Designing a nanobody against thiamine biosynthesis protein ThiS

This site on ThiS, from Planctomycetaceae, poses a mixed chemical problem. Its strands carry aromatic and sulfur-containing side chains, while neighboring loops present charges and backbone groups. A binder has to cover greasy surface without leaving buried polar atoms unpartnered.

Target sequence: MPRVCFTPNLQKLIEIHEYSVQGETVAAALDEVFARQPELRSYILDDQKRLRRHINIFLDGELARGTEPLKTPVGMDTEIYVMQALSGG

Starting nanobody: QVQLVESGGGLVQPGGRLRLSCAASGFTSKIFQTQWYRQSPGTERELVAAIISGSDKTDYGDSVKGRFTISRDNAKTTVYLEMNSLKPEDTATYYCSAIVRTTEYWGRGTQVTVSS

Modelled complex:
């Protein structure tokens, strides 16, 4: 099963930091996490359901690049890391 | 054996410059993010700057934005903090840290003192 893991800055917001999910894309995987922890949605996604500017996705240790990281396919053994960088700046 | 080693600290006059280096070694997994923190005695550790591996994305704390620049070398094994227009308020121990997956690693720190 794919896993969604949160890096240290986001771990401060939640008690459970790793989730086993069934989704076939990053977006579908995150939707399963949000069903369990709805408060995370606003930290990760904007009102248009796009990834917030300061959130980065790593897939099996590599930064998900491009304009639509949420549409990236994930496999059965994919590790999805959700990381918050510094905000504002 | 995982190690982060800071260097480049020292004593400098107000308005001066320093460049700090953070050399990473022994990491078997890719570093996701490298960052600089600073701490003065009696205060909480303050996040100064961060750089995301695999991109040019950087971020800065409000107190240093416009004066400090974080960068990395071509080999991506060393991260730098270029500090310009230094003020006495920048006096602190500066720590390098790295995020690998869900774990944060720390260096031992380097002292920066800004005094006339």
């Amino acid at each position: 099963m794919p896993r969604v893991c949160f890096t240290p800055n986001l771990q401060k917001l939640i008690e459970i930091h790793e989730y086993s999910v069934q989704g076939e894309t990053v977006a579908a995987a995150l939707d399963e996490v949000f069903a369990r922890q709805p408060e995370l949605r606003s930290y990760i996604l904007d009102d248009q359901k796009r990834l917030r500017r300061h959130i980065n996705i790593f897939l099996d240790g590599e930064l998900a690049r491009g304009t639509e990281p949420l549409k990236t396919p994930v496999g059965m053994d994919t590790e999805i890391y959700v990381m918050q960088a510094l905000s504002g700046g | 054996q995982v190690q982060l080693v800071e260097s480049g600290g020292g004593l400098v006059q107000p308005g001066g410059r320093l460049r700090l280096s953070c050399a990473a070694s022994g990491f078997t997994s890719k570093i996701f993010q490298t960052q600089w923190y600073r701490q003065s005695p009696g205060t909480e550790r303050e996040l100064v700057a961060a750089i995301i591996s695999g991109s040019d994305k950087t971020d800065y704390g409000d107190s240093v934005k416009g004066r400090f620049t974080i960068s990395r070398d071509n080999a991506k094994t060393t991260v730098y903090l270029e500090m310009n227009s230094l003020k006495p308020e920048d006096t602190a121990t500066y720590y390098c840290s790295a995020i690998v997956r869900t774990t944060e690693y720390w260096g031992r720190g380097t002292q920066v003192t800004v005094s006339s």

All structures and binding outcomes here are computed predictions, with no affinity measurements behind them. Numbering is sequential along each chain.

At the start, the nanobody's Phe32 and Ile52 share target Phe58, its Arg101 and Thr102 lie against target Tyr81, and its Leu47, Ala50 and Asp59 meet target Leu86. Each design changes the nanobody's binding loops (CDR1, CDR2 and CDR3) in the incumbent, the best design so far, and is compared with it.

1. Problem: What happens with Ile52 to Phe and Ser55 to Ile in CDR2, plus Ile99 to Tyr in CDR3? Solution: The design is predicted to bind much more weakly. In the incumbent, Ile52 rests on target Phe58 and Met83, Ile99 meets target Thr7 and Pro8, and Ser55 is peripheral. Larger rings may crowd these surfaces, but the design has no reliable pose to confirm it.

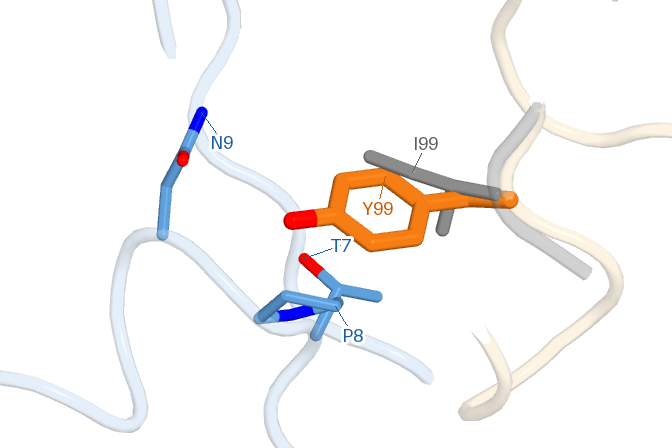
Ile99 to Tyr, overlaid on the incumbent's pose near target Thr7, Pro8 and Asn9, with the old side chain gray, the new one orange and target residues blue. Throughout, dashed lines are the polar contacts of just the one model drawn; the text counts only contacts that most of the models share.

2. Problem: How do Phe32 to Ile in CDR1 and Arg101 to Tyr in CDR3 fare? Solution: Predicted binding is far weaker. Phe32 normally covers target Phe58, Gly61 and Tyr81, and Arg101 also leans on that tyrosine. Branched isoleucine may be a poor substitute for a flat ring, although the new contacts are uncertain and either change could be responsible.

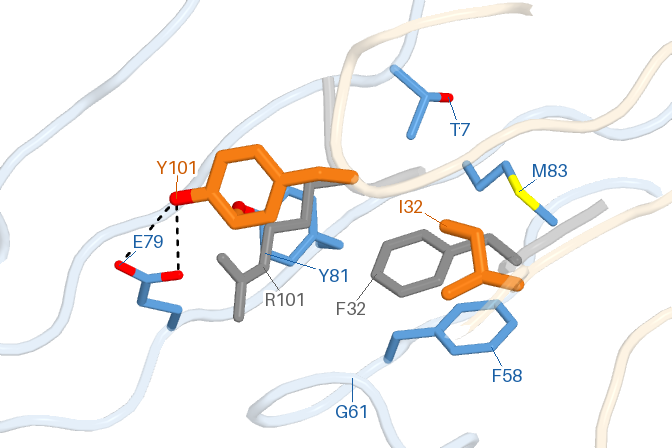
Phe32 to Ile and Arg101 to Tyr beside target Phe58, Gly61 and Tyr81.

3. Problem: What follows from Lys30 to Arg and Phe32 to Asn, both in CDR1? Solution: This pair is predicted to bind more weakly, and its placement is unresolved. Lys30 only grazes target Gly61 and Glu62, and arginine keeps its charge. The likelier cost is putting a small polar amide where Phe32 meets the target's aromatic rings.

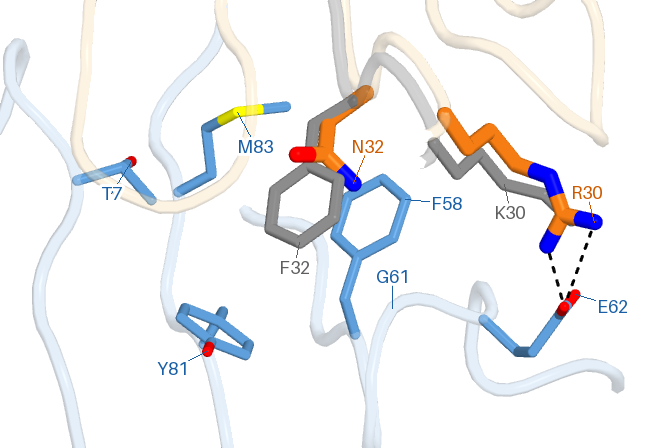
Phe32 to Asn and Lys30 to Arg near target Phe58, Glu62 and Tyr81.

4. Problem: What is the effect of Asp59 to Gly in CDR2 with Arg101 to Leu? Solution: Much weaker binding is predicted. Glycine removes the side chain that touches target Leu86, while leucine shortens and neutralizes the one against target Tyr81. Both could cost packing, but no dependable complex emerges.

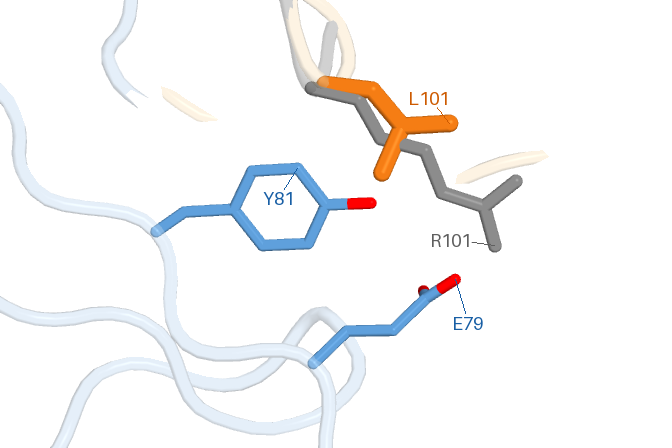
Arg101 to Leu, overlaid on the incumbent's pose beside target Glu79 and Tyr81.

5. Problem: How does the nanobody respond to Lys30 to His, with Ala50 to Ile and Ile52 to Trp in CDR2? Solution: It is predicted to bind far more weakly. Ala50 already reaches target Leu86, and Ile52 reaches target Phe58 and Met83, so extra bulk may have nowhere to go. Without a trustworthy pose, crowding remains an inference.

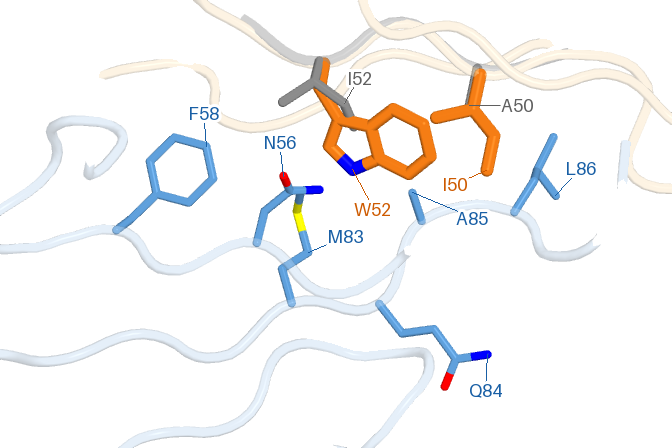
Ile52 to Trp and Ala50 to Ile, overlaid on the incumbent's pose near target Phe58, Met83 and Leu86.

6. Problem: What do Ile52 to Val and Gly54 to Gln do in CDR2? Solution: The design is predicted to bind more tightly and becomes the incumbent. Gln54 keeps glycine's backbone hydrogen bond to target Arg65, adds hydrogen bonds to the backbone of target Gly61 and Leu63, and lies against target Glu62 and Leu63. Val52 retains target Met83 but gives up Phe58, and the nanobody's Lys57 loses its hydrogen bond to target Asn56. An amide pairing with loop backbone plausibly outweighs these losses, though the changes are not tested separately.

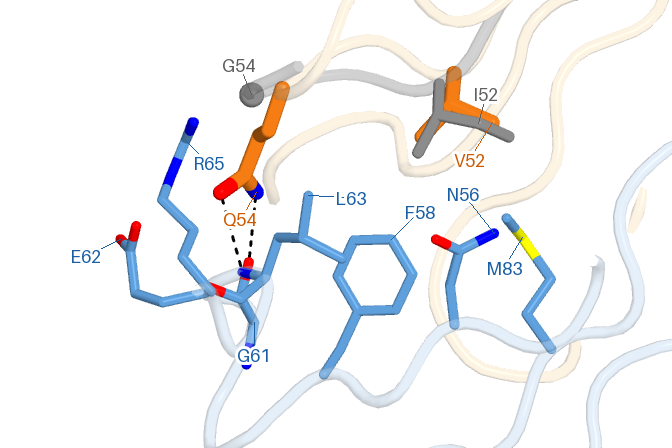
Gly54 to Gln and Ile52 to Val with target Gly61, Leu63, Arg65 and Met83.

7. Problem: What comes of Asp59 to Asn, Arg101 to Tyr and Thr102 to Asn? Solution: Modelled binding is much weaker, with no settled pose. The incumbent's Asp59 touches target Leu86, and both CDR3 residues meet target Tyr81, with Thr102 also hydrogen bonding through its backbone to target Gln11. Replacing both neighbors may disturb the fit around that tyrosine.

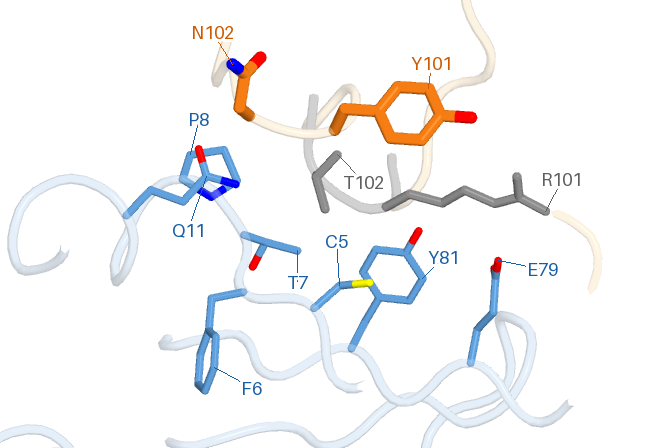
Thr102 to Asn and Arg101 to Tyr near target Gln11, Glu79 and Tyr81.

8. Problem: How does Thr58 to Ser in CDR2 fare alongside Val100 to Ala and Thr103 to Asp in CDR3? Solution: Tighter binding is predicted, and all three changes carry forward. Positions 58 and 100 make no lasting target contact before or after, and position 103 still only brushes target Pro8. Elsewhere, the nanobody's Gln33 gains a hydrogen bond to the backbone of target Leu86. The changed residues' own contacts do not explain the gain, which may be indirect.

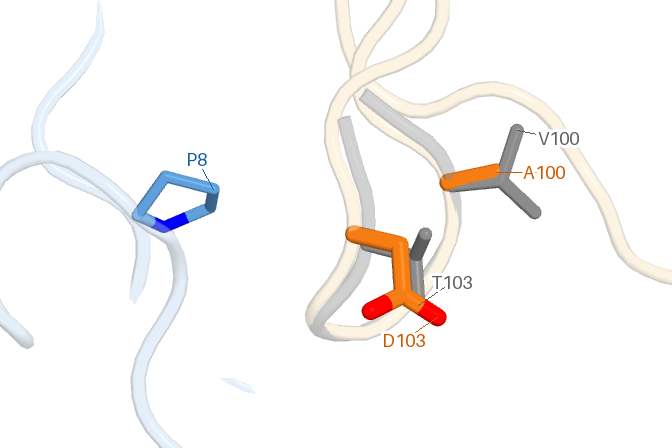
Thr103 to Asp and Val100 to Ala with target Pro8.

9. Problem: What if Val52 to Ile and Gln54 to Gly restore the starting residues? Solution: The design is predicted to bind much more weakly. Gly54 keeps the backbone bond to target Arg65 but loses glutamine's hold on target Gly61, Glu62 and Leu63. The nanobody's Gln33 also loses its bond to target Leu86. Ile52 touches target Ala85 as well as Met83, apparently too little compensation. This reversal supports the value of Val52 and Gln54 as a pair.

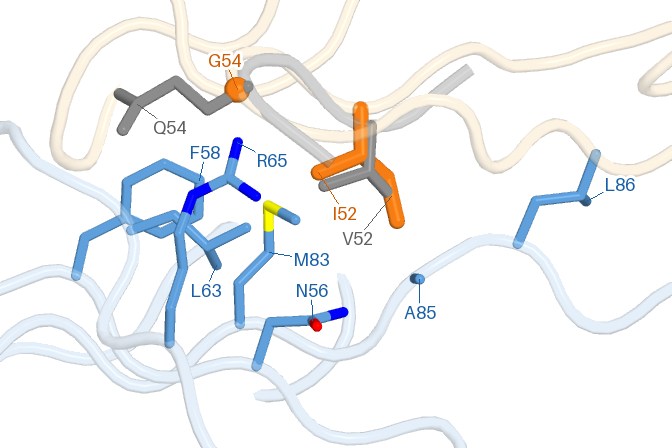
Gln54 to Gly and Val52 to Ile near target Leu63, Arg65, Met83 and Ala85.

10. Problem: What results from Gln54 to Phe and Arg101 to His? Solution: Binding is expected to be far weaker, and the new arrangement is uncertain. Phenylalanine cannot supply glutamine's side-chain hydrogen bonds. In this incumbent, Arg101 lies against and hydrogen bonds to target Tyr81 and forms a salt bridge with target Glu79, despite the like charge of target Arg3 nearby. Shorter, mostly neutral histidine probably cannot do the same.

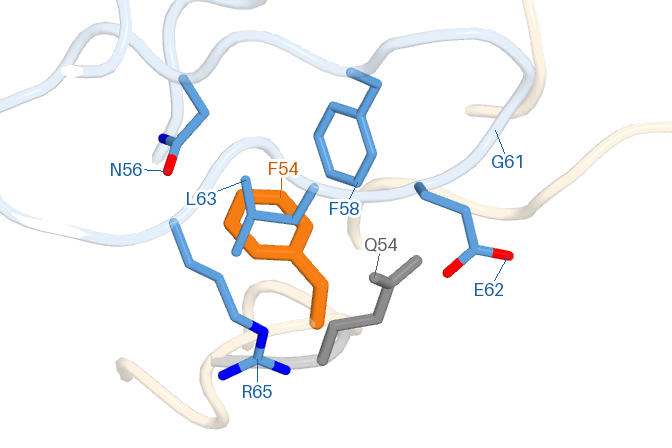
Gln54 to Phe, overlaid on the incumbent's pose beside target Gly61, Glu62 and Leu63.

11. Problem: How do Gln54 to Ile and Arg101 to Met compare with the incumbent? Solution: Together they are predicted to weaken binding greatly. Isoleucine has no side-chain amide for the backbone of target Gly61 and Leu63, and methionine has no charge for target Glu79. No firm pose is available, but hydrophobic bulk seems insufficient at one or both positions.

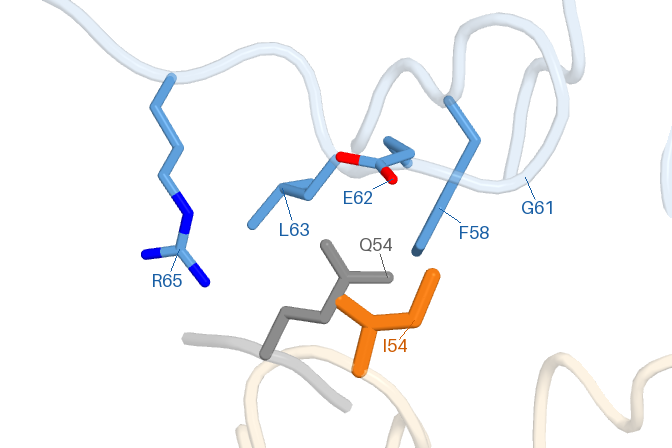
Gln54 to Ile beside target Gly61, Glu62, Leu63 and Arg65.

12. Problem: What happens with Ser53 to Leu in CDR2 and Glu104 to Lys in CDR3? Solution: This design is predicted to bind much more tightly and takes over as incumbent. Whereas Glu104 hardly reaches target Pro8, Lys104 rests against it and hydrogen bonds to the backbone of target Gly88. Lysine's carbon chain suits a proline ring, and its amine suits a carbonyl. Leu53 makes no persistent contact, where serine skims target Phe58 and Leu63. The nanobody's Phe32, Gln35 and Ile99 gain packing on target Thr7, Gly88 and Met83, respectively, while its Val52 leaves target Met83 and its Arg101 loses the hydrogen bond to target Tyr81. The contacts point toward Lys104, but Leu53 may contribute indirectly.

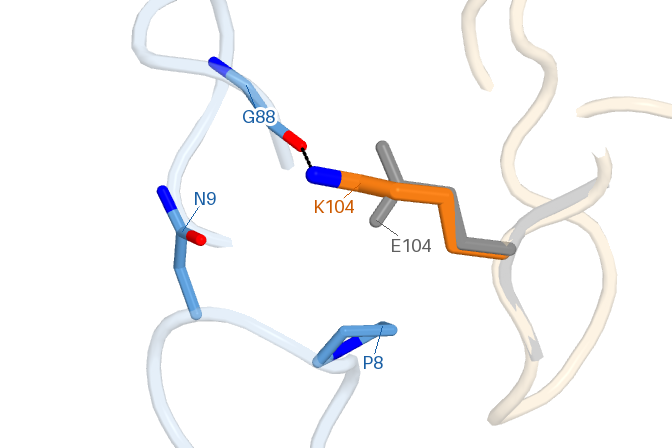
Glu104 to Lys near target Pro8, Asn9 and Gly88.

13. Problem: What is the outcome of Phe32 to Ser with Ile51 to Val in CDR2? Solution: Predicted binding weakens sharply, leaving no credible pose. The incumbent's Phe32 spans target Thr7, Phe58, Gly61, Tyr81 and Met83, a surface too broad for serine. Ile51 only grazes target Leu86, so the missing ring is the more plausible cause.

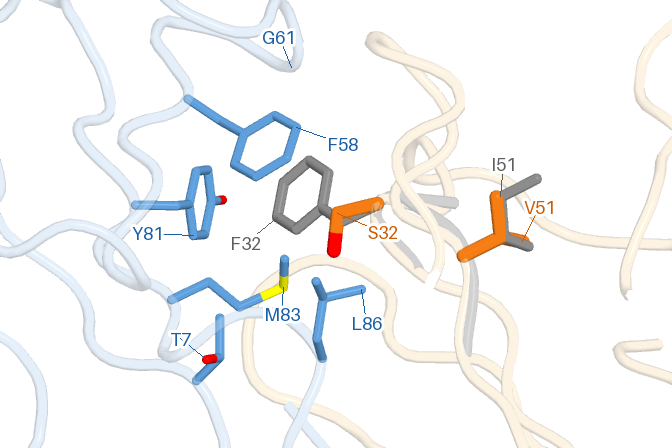
Phe32 to Ser and Ile51 to Val, overlaid on the incumbent's pose near target Phe58, Tyr81 and Leu86.

14. Problem: What do Phe32 to Arg and Arg101 to Glu produce? Solution: The nanobody is predicted to bind far more weakly. Arg32 would bring charge into the largely nonpolar patch around target Phe58, and Glu101 would replace the packing partner of target Tyr81 with an acid near target Glu79. Both explanations are tentative because the complex cannot be placed reliably.

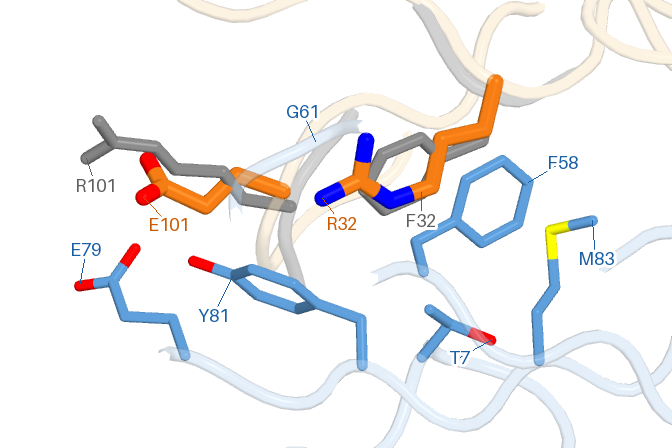
Phe32 to Arg and Arg101 to Glu, overlaid on the incumbent's pose beside target Phe58, Glu79 and Tyr81.

15. Problem: How do Thr102 to Gly, Asp103 to Glu and Lys104 to Asn act in CDR3? Solution: Much weaker binding is predicted, and the pose shifts. Gly102 trades threonine's packing on target Tyr81 and backbone bond to target Gln11 for a backbone bond to that tyrosine. Glu103 has no stable contact, and Asn104 hydrogen bonds to target Gln11 instead of holding Pro8 and Gly88. The nanobody's Lys30 loses its packing and salt bridge with target Glu62, and its Phe32 leaves target Thr7. New packing by its Leu47 on target Pro8 and Leu86, and its Val52 on target Phe58, apparently cannot compensate.

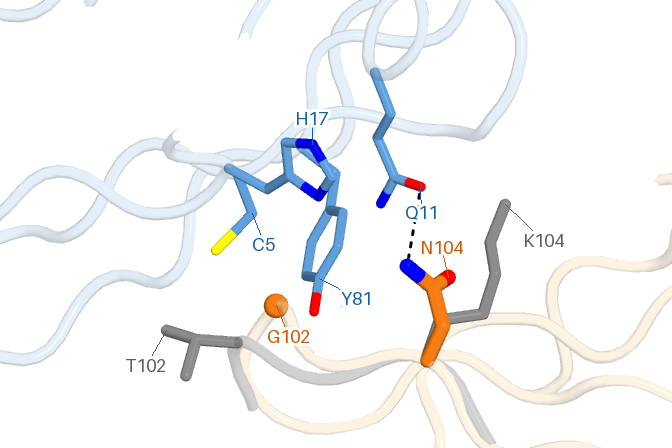
Thr102 to Gly and Lys104 to Asn near target Gln11 and Tyr81, with the incumbent overlaid on the new pose.

16. Problem: What follows from Phe32 to Gly and Gln35 to Ala in CDR1, plus Lys104 to Leu? Solution: This combination is predicted to bind much more weakly, with its geometry undetermined. It removes the ring covering target Phe58 and Tyr81, along with both side chains that hydrogen bond to the backbone of target Gly88. Any of these losses could matter.

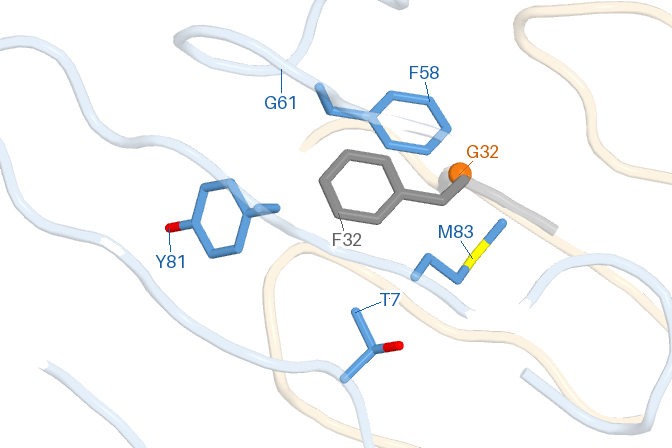
Phe32 to Gly, overlaid on the incumbent's pose near target Phe58, Tyr81 and Met83.

17. Problem: How do Arg101 to Asn and Lys104 to Asn fare? Solution: Computed binding is far weaker. The original long, positive side chains reach target Tyr81 from position 101 and target Pro8 and Gly88 from position 104. Short neutral amides probably fall short, although no convincing pose shows their contacts.

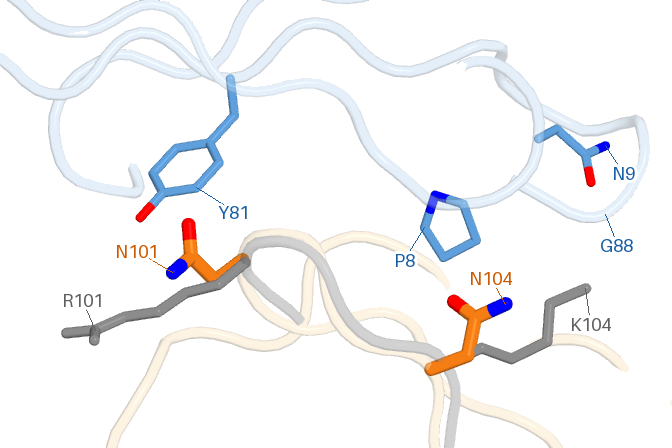
Lys104 to Asn and Arg101 to Asn, overlaid on the incumbent's pose beside target Pro8, Tyr81 and Gly88.

Design 12 is the best overall, with a confidently modelled interface, and is predicted to bind much more tightly than the start. It carries Ile52 to Val, Ser53 to Leu, Gly54 to Gln, Thr58 to Ser, Val100 to Ala, Thr103 to Asp and Glu104 to Lys.

Final nanobody: QVQLVESGGGLVQPGGRLRLSCAASGFTSKIFQTQWYRQSPGTERELVAAIVLQSDKSDYGDSVKGRFTISRDNAKTTVYLEMNSLKPEDTATYYCSAIARTDKYWGRGTQVTVSS

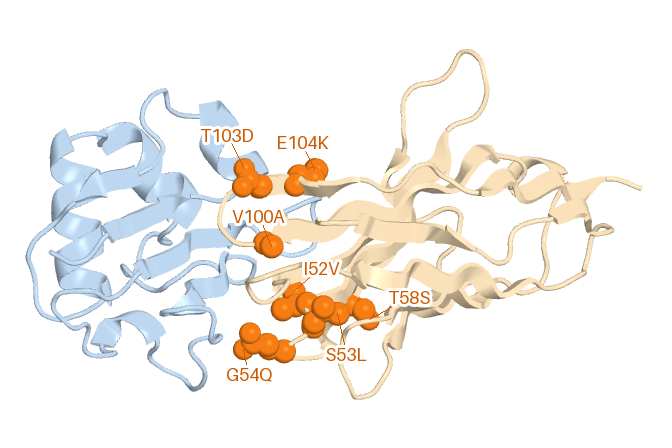
The final complex, with the target pale blue, the nanobody pale orange and side chains that differ from the start as orange spheres.

The predictions favor a nonpolar center edged by hydrogen bonds to the target's backbone. At the center, they favor an aromatic ring at binder position 32 for the patch around target Phe58 and Tyr81, and an aliphatic side chain at 99 for target Pro8 and Met83. The binder's compact Ala50 and Val52 suit target Leu86, while its Arg101 and Thr102 cover target Tyr81. Around the edge, they favor glutamine at 54 for target Gly61 and Leu63, glutamines at 33 and 35 for target Leu86 and Gly88, lysine at 104 for target Pro8 and Gly88, and lysine at 30 opposite target Glu62.

The predictions disfavor designs that remove the binder's Phe32, put large rings at 52, strip the amide from 54, replace Arg101 or shorten Lys104. Because every design combines changes, these preferences are firmer for the combinations than for any single residue.